The target is a DUF6916 domain-containing protein from Acidobacteriota.

Target sequence: MPAPLTEEEFSKHQGTKFHARLDAYETDLDLTEVKGYSAGASEQSGMERFSVFFSGPGEPFLPQGIYQMSHERMGEFELFLVPIAGDEKAFRYEAVFNYFKSEPPAVAGGQVE

Starting antibody Fv, numbered sequentially along each chain: VH: EVKLEESGGGLVQPGGSMKLSCVASRFPFWLYDINWVRQSPEKGLEWVAQIEPELGGYATHYAESVKGRFTISRDDSKSSVYLQMNNLRAEDTGIYYCTGLDFKNWGQGTLVTVSA VL: DIVMTQAAPSVPVTPGESVSISCRSSKSVRYLYHNDNLYWFLQRPGQSPQLLIYRAFPRHSGVPDRFSGSGSGTAFTLRISRVEAEDVGVYYCMQAAQNPFTFGAGTKLELK

Backbone model:
């Protein structure tokens, strides 16, 4: 039942909100883009490679870190988020995925242990 | 155009002190870790120090080789980072770069020569 | 400390050729379950390092798509297709998975 953390699964939820939390830092982020890297080298390596991009408000700013994420359909999971652009109106964040296609990451039973 | 510029390098005797500056322009300086990295023919590229942004409590981190001798600091109102270097040694000789925004931006470097 | 090893100190290449540069780490540079904190830089003669690839494979803005990164964990490769004269320089890998951040010794790309 847990959603796999794959390019395909994130793509289904583009335009939806994810809640991010780490200590005092908490906000809703919009999933704005899922970018795949389907170059032939990635296919030869057996690796799946993609980035997911989020947009958040100008306040609060989320510093780089490991955030507890929750989403209505994908459940709860951790992501390493990195701010890549922003100003007083909005910030943009990236999470980069690099994993073997035979072992995709997933949310285990709706619990992260 | 994001620009980082180092200054303050020069010739100094062993045991001496020197302060390097790094000034940023068009850079959301206050949001990011800033690092000093040095380069020498003998050791190549070597990470020296990092200072976290205000939101990270301005926490500082140092390579073991410089701990206790170097102090990194920042002044966000001036978009500047500093590296105070004390008790300098010959092995501290090199080109010193500041770098930020997840290592996307590097200055041109400032040369530090520690020689008798 | 994580030791970064670039086995080839130099690689000669003919213009238009493709080349691969290897980097190995003494410990995994995987950061959390989904990310590798592995960076590739080019340093051209007389210039500071410039970022090419961050976190194993994404290209920094403005980097041509003939540069590609691959690998995971402890073994990584930078591939340069259709090498051009402007690609001459020294290529460094760096890990930022744990302090101290560490660099490889570099691989010099030379045109024949």
């Amino acid at each position: 039942m847990p959603a796999p953390l794959t390019e395909e699964e994130f793509s289904k939820h583009q335009g939806t909100k994810f809640h991010a939390r780490l200590d005092a830092y908490e906000t809703d982020l919009d999933l704005t883009e899922v970018k795949g890297y389907s170059a032939g080298a990635s296919e030869q390596s057996g690796m799946e490679r993609f980035s997911v991009f989020f947009s958040g408000p100008g306040e609060p700013f989320l510093p780089q870190g490991i955030y507890q994420m929750s989403h209505e359909r994908m459940g709860e999971f951790e992501l390493f988020l990195v701010p890549i652009a922003g100003d007083e109106k909005a910030f943009r964040y990236e999470a980069v995925f690099n994993y073997f296609k035979s072992e995709p990451p997933a949310v285990a039973g709706g619990q992260v242990e | 155009e994001v620009k980082l510029e180092e200054s303050g390098g020069g010739l100094v005797q062993p045991g001496g002190s020197m302060k390097l500056s790094c000034v940023a322009s068009r850079f959301p300086f206050w949001l990011y870790d800033i690092n000093w990295v040095r380069q020498s023919p003998e050791k190549g590229l070597e990470w020296v120090a990092q200072i976290e942004p205000e939101l990270g409590g301005y926490a500082t981190h140092y390579a073991e080789s410089v701990k206790g001798r170097f102090t990194i600091s920042r002044d966000d109102s001036k978009s500047s980072v500093y590296l105070q270097m004390n008790n300098l040694r010959a092995e501290d000789t090199g080109i010193y770069y500041c770098t930020g925004l997840d290592f996307k931006n590097w200055g041109q470097g400032t040369l530090v020569t520690v020689s008798a | 400390d994580i030791v970064m090893t670039q086995a080839a100190p130099s690689v000669p290449v003919t213009p238009g050729e493709s080349v691969s540069i290897s980097c190995r780490s003494s410990k995994s540079v995987r950061y959390l379950y989904h990310n590798d904190n592995l960076y590739w830089f080019l340093q051209r003669p007389g210039q500071s390092p410039q970022l090419l690839i961050y976190r194993a494979f994404p290209r920094h803005s403005g980097v041509p798509d003939r540069f590609s990164g691959s690998g995971s964990g402890t073994a990584f490769t930078l591939r340069i297709s259709r090498v051009e004269a402007e690609d001459v320089g020294v290529y460094y890998c760096m890990q930022a998975a744990q302090n101290p951040f560490t660099f490889g010794a570099g691989t010099k790309l030379e045109l024949k």

All structures and binding outcomes here are predicted, not measured.

The first trial makes two swaps in light CDR1, Y31L and N35V, and predicted binding is stronger. Light Leu31 gives up the tyrosine's contact with target Ile66 but stays against Phe80, while light Val35 reaches target Val96 as well as Phe80. Valine plausibly suits this hydrophobic patch better than a polar amide, though either swap could be responsible. Both enter the working design.

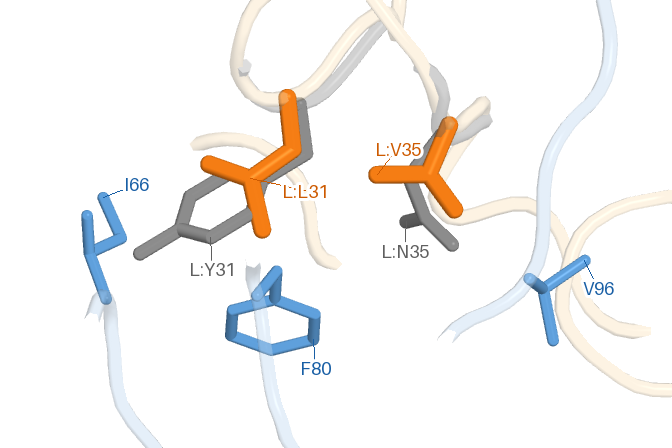
Light Y31L and N35V near target Ile66, Phe80 and Val96, with old side chains gray, new ones orange and target residues blue. Only one of the repeated predictions is pictured each time, with dashes for its possible hydrogen bonds; a bond that most other predictions lack is treated as absent in the text.

Trial 2, heavy L31W and K104I with light H34V, is predicted to impair binding. Light Val34 keeps the main-chain hydrogen bond with target Asn98 but cannot replace the histidine's bonds to the backbone of target Phe80 and Val96. Heavy Trp31 adds contact with target Gly86, and heavy Ile104 finds no stable partner. The lost hydrogen bonds may outweigh the added packing.

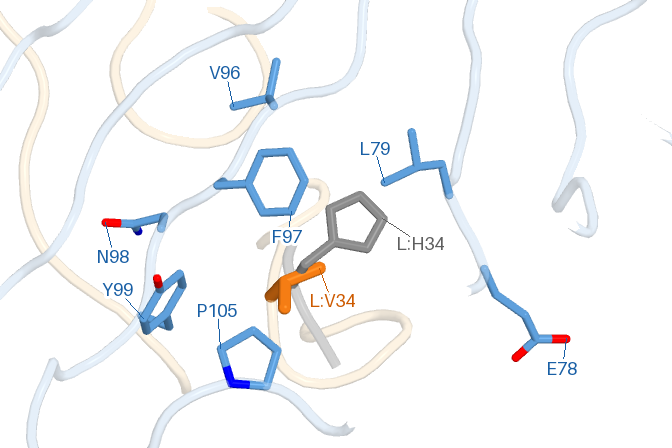
Light H34V among target Val96, Phe97, Asn98 and Pro105.

Trial 3 combines heavy L101Q with light H34Y and Y54P and is predicted to be beneficial. Light Tyr34 retains the Asn98 bond, lays its ring against target Phe97, Tyr99 and Pro105, and hydrogen-bonds to the Glu78 backbone. Light Pro54 loses the tyrosine's hold on target Glu94, and light Tyr33 also disengages. Heavy Gln101 grazes target Val82 and Pro83, while heavy Lys104 gains a bond to the target's Ile84 backbone. All three swaps are kept, their contributions unresolved.

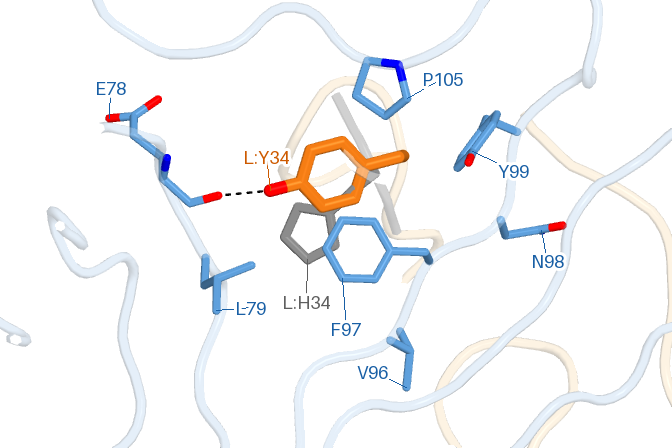
Light H34Y beside target Glu78, Phe97, Tyr99 and Pro105.

With light Y33G and A56M, trial 4 is predicted to bind more tightly. Light Tyr33 is already idle, so removing its ring probably costs little. Where light Ala56 only brushes target Asn98, the longer, flexible methionine lies against both Arg49 and Asn98. Light Leu32 also picks up target Glu78, and light Pro58 meets target Glu94. This becomes the working design.

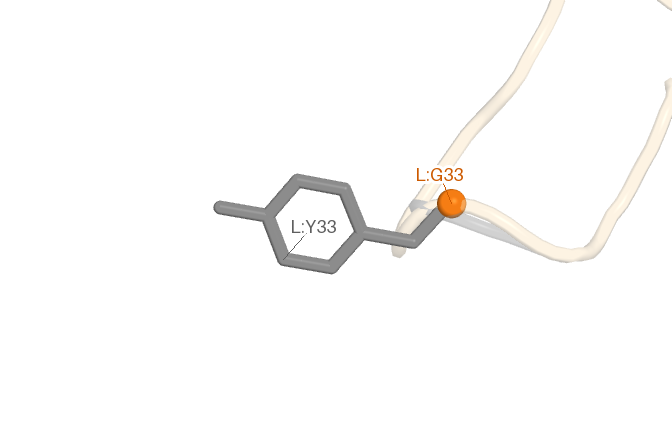
Light Y33G, with no target residue near enough to draw.

Trial 5 pairs heavy Y32F with light P54Y, and predicted binding is weaker. Heavy Phe32 covers target Phe61 and Pro83 as the tyrosine does. Light Tyr54 recovers its hydrogen bond to target Glu94, but light Val35, Met56 and Pro58 lose target Val96, Asn98 and Glu94 respectively, which may be the greater cost.

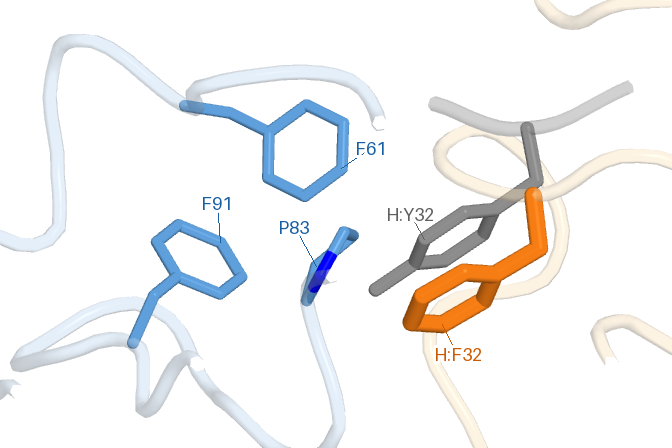
Heavy Y32F near target Phe61, Pro83 and Phe91.

Heavy D33F with light P54Y and N99Y, trial 6, is predicted to be deleterious. Heavy Phe33 finds target Gln64, while light Tyr99 makes no lasting contact. Light Tyr54 again engages target Glu94 as light Pro58 lets go of it, and heavy Lys104 loses its backbone partner.

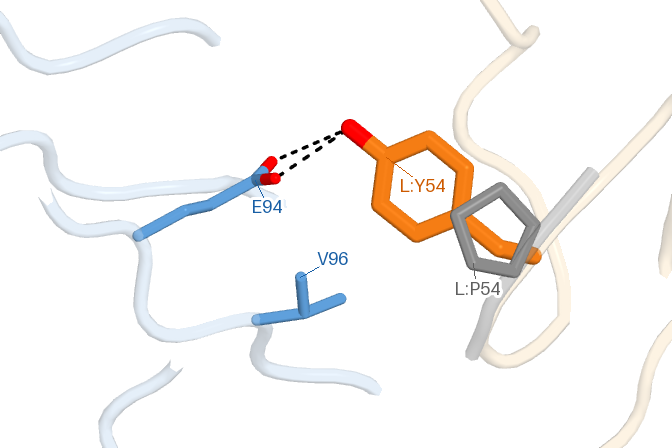
Light P54Y beside target Glu94 and Val96.

Trial 7 takes heavy G56D with light P54Y and is predicted to bind more weakly. Heavy residue 56 only skims target Tyr25 either way. The light Tyr54 bond to target Glu94 returns, but light Met56, light Pro58 and heavy Lys104 all shed contacts. The recurring pattern suggests that this tyrosine unsettles nearby packing, although it is never tested alone.

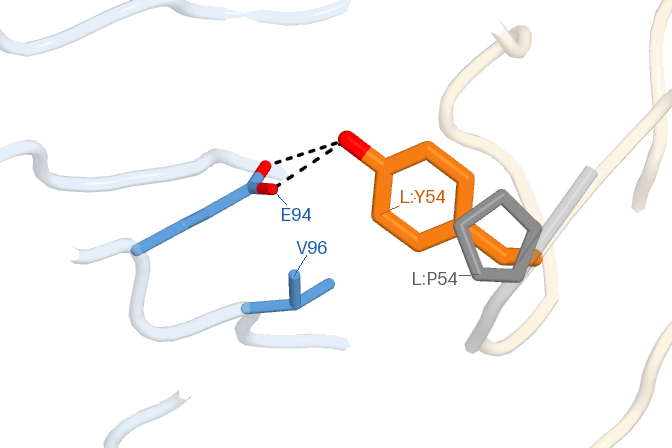
Light P54Y with target Glu94 and Val96.

In trial 8, heavy L55W with light L31D and F57L is predicted to impair binding severely. No reliable pose emerges, so only the old contacts can guide us. Light Phe57 sits among target Tyr37, Arg49, Phe50, Val96, Phe97 and Asn98, a site leucine may underfill. Light Asp31 would put a charge beside target Phe80, and heavy Trp55 might crowd target Tyr25.

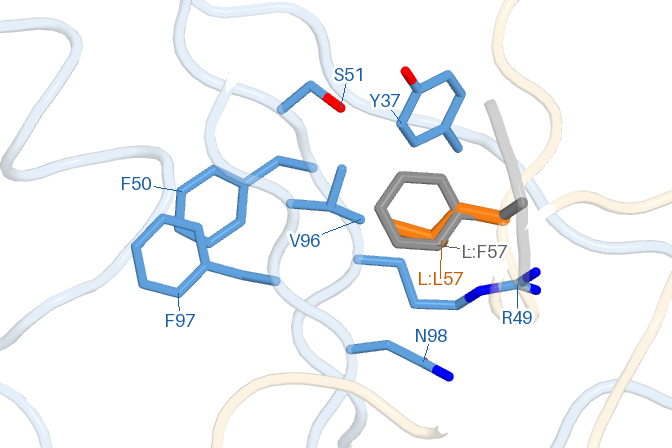
Light F57L among target Tyr37, Arg49, Phe50 and Val96.

Heavy L55Y and light R55K make predicted binding much weaker in trial 9, again without a trustworthy pose. In the working design, light Arg55 lies across target Phe80, Val82 and Val96, and lysine lacks its flat guanidinium surface. Enlarging heavy Leu55 against target Tyr25 is an equally plausible cause.

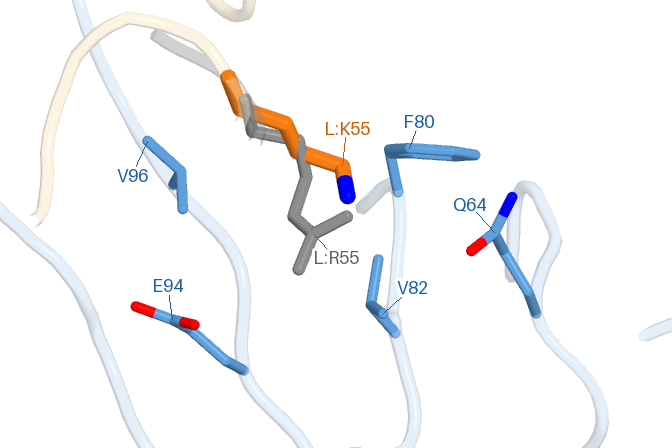
Light R55K near target Phe80, Val82, Glu94 and Val96.

Trial 10, light R30K and N99Y, is predicted to be deleterious. Light Lys30 bonds to the backbone of target Asn98, a residue the arginine hardly reaches, and light Tyr99 stays unengaged. Light Arg55 gains a salt bridge to target Glu94, while light Met56 slips off Asn98. These mixed changes do not clearly explain the result.

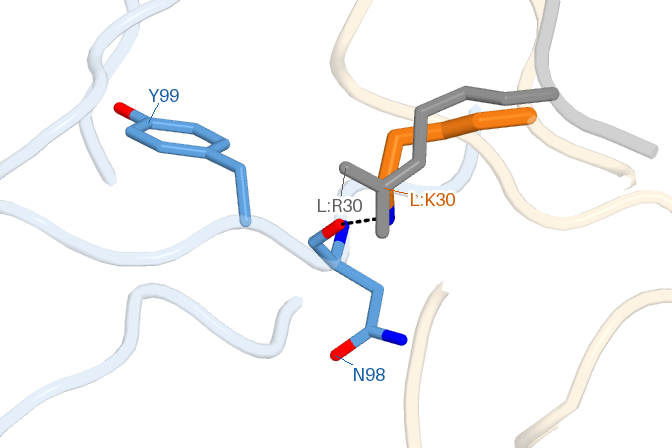
Light R30K beside target Asn98 and Tyr99.

Trial 11 brings together heavy G56N, light R30K and light V35N, and is predicted to bind far more weakly. The complex is too uncertain to read new contacts from. Of the replaced residues, only light Val35 is well packed, against target Phe80 and Val96, so restoring an amide there is a reasonable suspect.

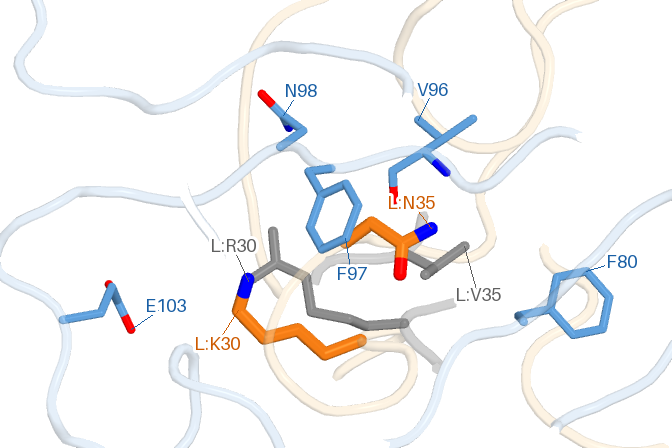
Light V35N and R30K near target Phe80, Val96 and Asn98.

Light D36L, N37L and R55Y, in trial 12, are predicted to be strongly deleterious. Light Leu36 cannot make the aspartate's hydrogen bond to target Asn98, and light Tyr55 keeps target Phe80 and Val96 but misses Val82. Light Leu37 settles onto Phe80 as light Val35 leaves it. The pose shifts, suggesting that the added hydrophobic bulk disturbs the existing fit.

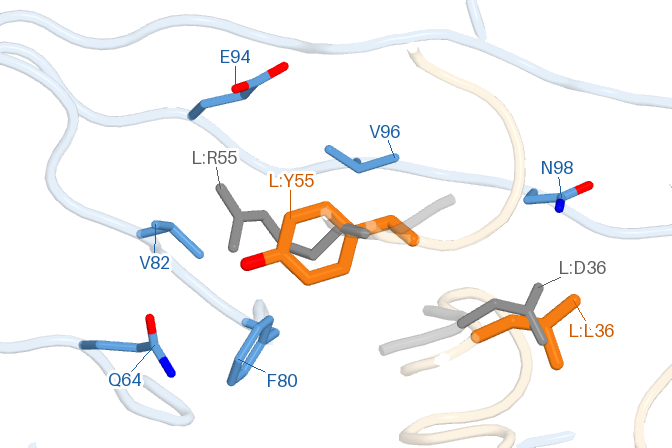
Light R55Y and D36L with target Phe80, Val82, Val96 and Asn98.

For trial 13, light L32I and D36Q, predicted binding is far weaker. The beta-branched light Ile32 holds target Ile66, Leu79 and Phe80 but loses Glu78. Light Gln36 still bonds to target Asn98, yet light Met56 and Gly71 both lose that residue. Side-chain shape and length seem to matter even when the chemistry changes little.

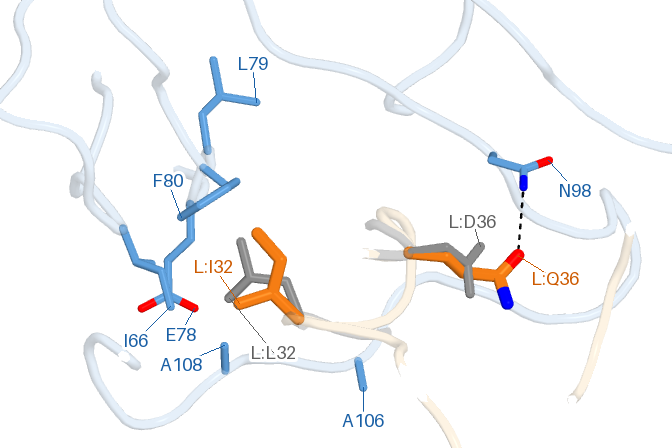
Light L32I and D36Q near target Ile66, Glu78, Phe80 and Asn98.

Trial 14 makes heavy Y32F and K104D and is predicted to impair binding greatly. Heavy Phe32 preserves the packing against target Phe61 and Pro83, but heavy Asp104 loses the lysine's bond to the target's Ile84 backbone. That loss or the charge reversal could be to blame, though a role for the missing tyrosine hydroxyl cannot be excluded.

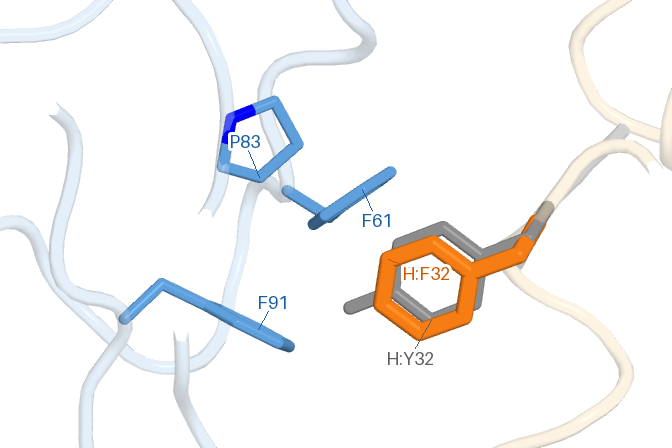
Heavy Y32F beside target Phe61, Pro83 and Phe91.

With heavy G56Y and light L32V, trial 15 is predicted to bind more weakly. Heavy Tyr56 gains contact with target Pro63, but light Val32 retains only target Ile66, giving up Glu78, Leu79 and Phe80. Valine appears too short to span the surface that leucine covers.

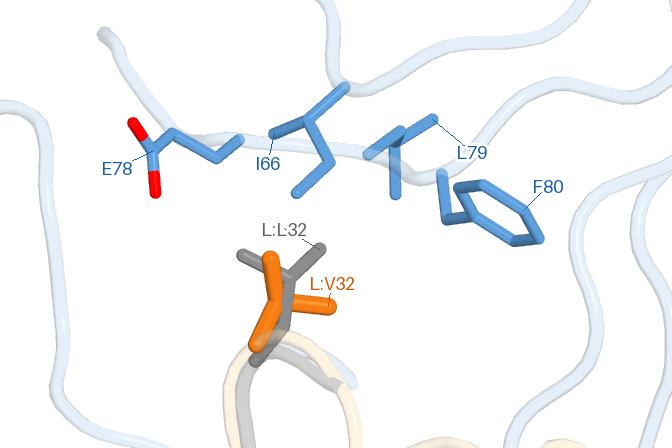
Light L32V with target Ile66, Glu78, Leu79 and Phe80.

Trial 16, heavy Y32Q with light Y34F, is predicted to be deleterious. Heavy Gln32 abandons the ring's contacts with target Phe61 and Pro83. Light Phe34 keeps its packing and adds target Leu79, but has no hydroxyl to offer the Glu78 backbone. Either loss could account for the outcome.

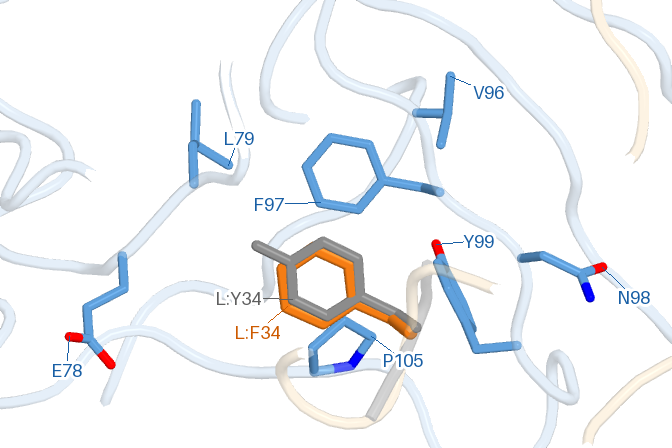
Light Y34F among target Glu78, Leu79, Phe97 and Tyr99.

The best design overall is the working design from trial 4, carrying heavy L101Q and light Y31L, Y33G, H34Y, N35V, Y54P and A56M. It is predicted to bind far more tightly than the start, with a confidently modelled interface.

Final design: VH: EVKLEESGGGLVQPGGSMKLSCVASRFPFWLYDINWVRQSPEKGLEWVAQIEPELGGYATHYAESVKGRFTISRDDSKSSVYLQMNNLRAEDTGIYYCTGQDFKNWGQGTLVTVSA VL: DIVMTQAAPSVPVTPGESVSISCRSSKSVRLLGYVDNLYWFLQRPGQSPQLLIPRMFPRHSGVPDRFSGSGSGTAFTLRISRVEAEDVGVYYCMQAAQNPFTFGAGTKLELK

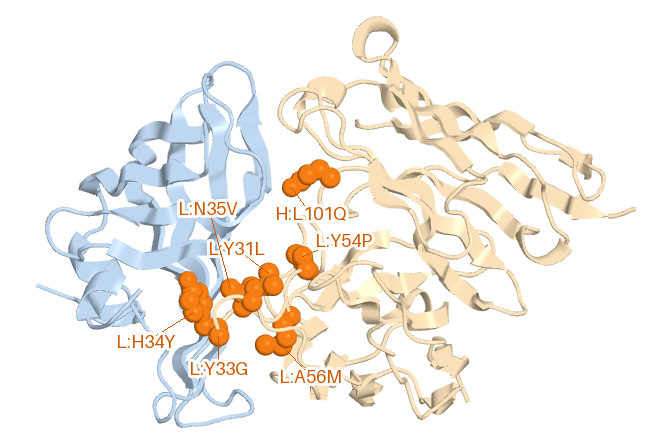
The whole final complex, with the target pale blue, the binder pale orange and side chains that differ from the start as orange spheres.

The predictions favor an interface carried mainly by the light chain, laid over the target's hydrophobic strands. Around target Phe80 and Val96 they favor aliphatic light Leu31, Leu32 and Val35, backed by the long light Arg55 and by light Pro58. Aromatic rings suit light 34 and 57, with tyrosine at 34 also reaching the target backbone. Target Asn98 is the polar hub, hydrogen-bonded by light Asp36 and the main chain of light Tyr34 and Gly71, and flanked by light Met56. On the heavy chain, Leu31 and an aromatic residue 32 cover target Phe61, Leu55 meets target Tyr25, and polar Gln101 and Lys104 bond to the target backbone at Pro83 and Ile84.

Because swaps always come in groups, the cautions are inferences. The predictions disfavor tyrosine at light 54, polar residues at light 31 and 35, beta-branching at light 32, and replacing light Asp36, Arg55 or Phe57. They also disfavor bulky rings at heavy 55 and losing heavy Tyr32 or Lys104. A new contact seldom seems to compensate for loosening this network.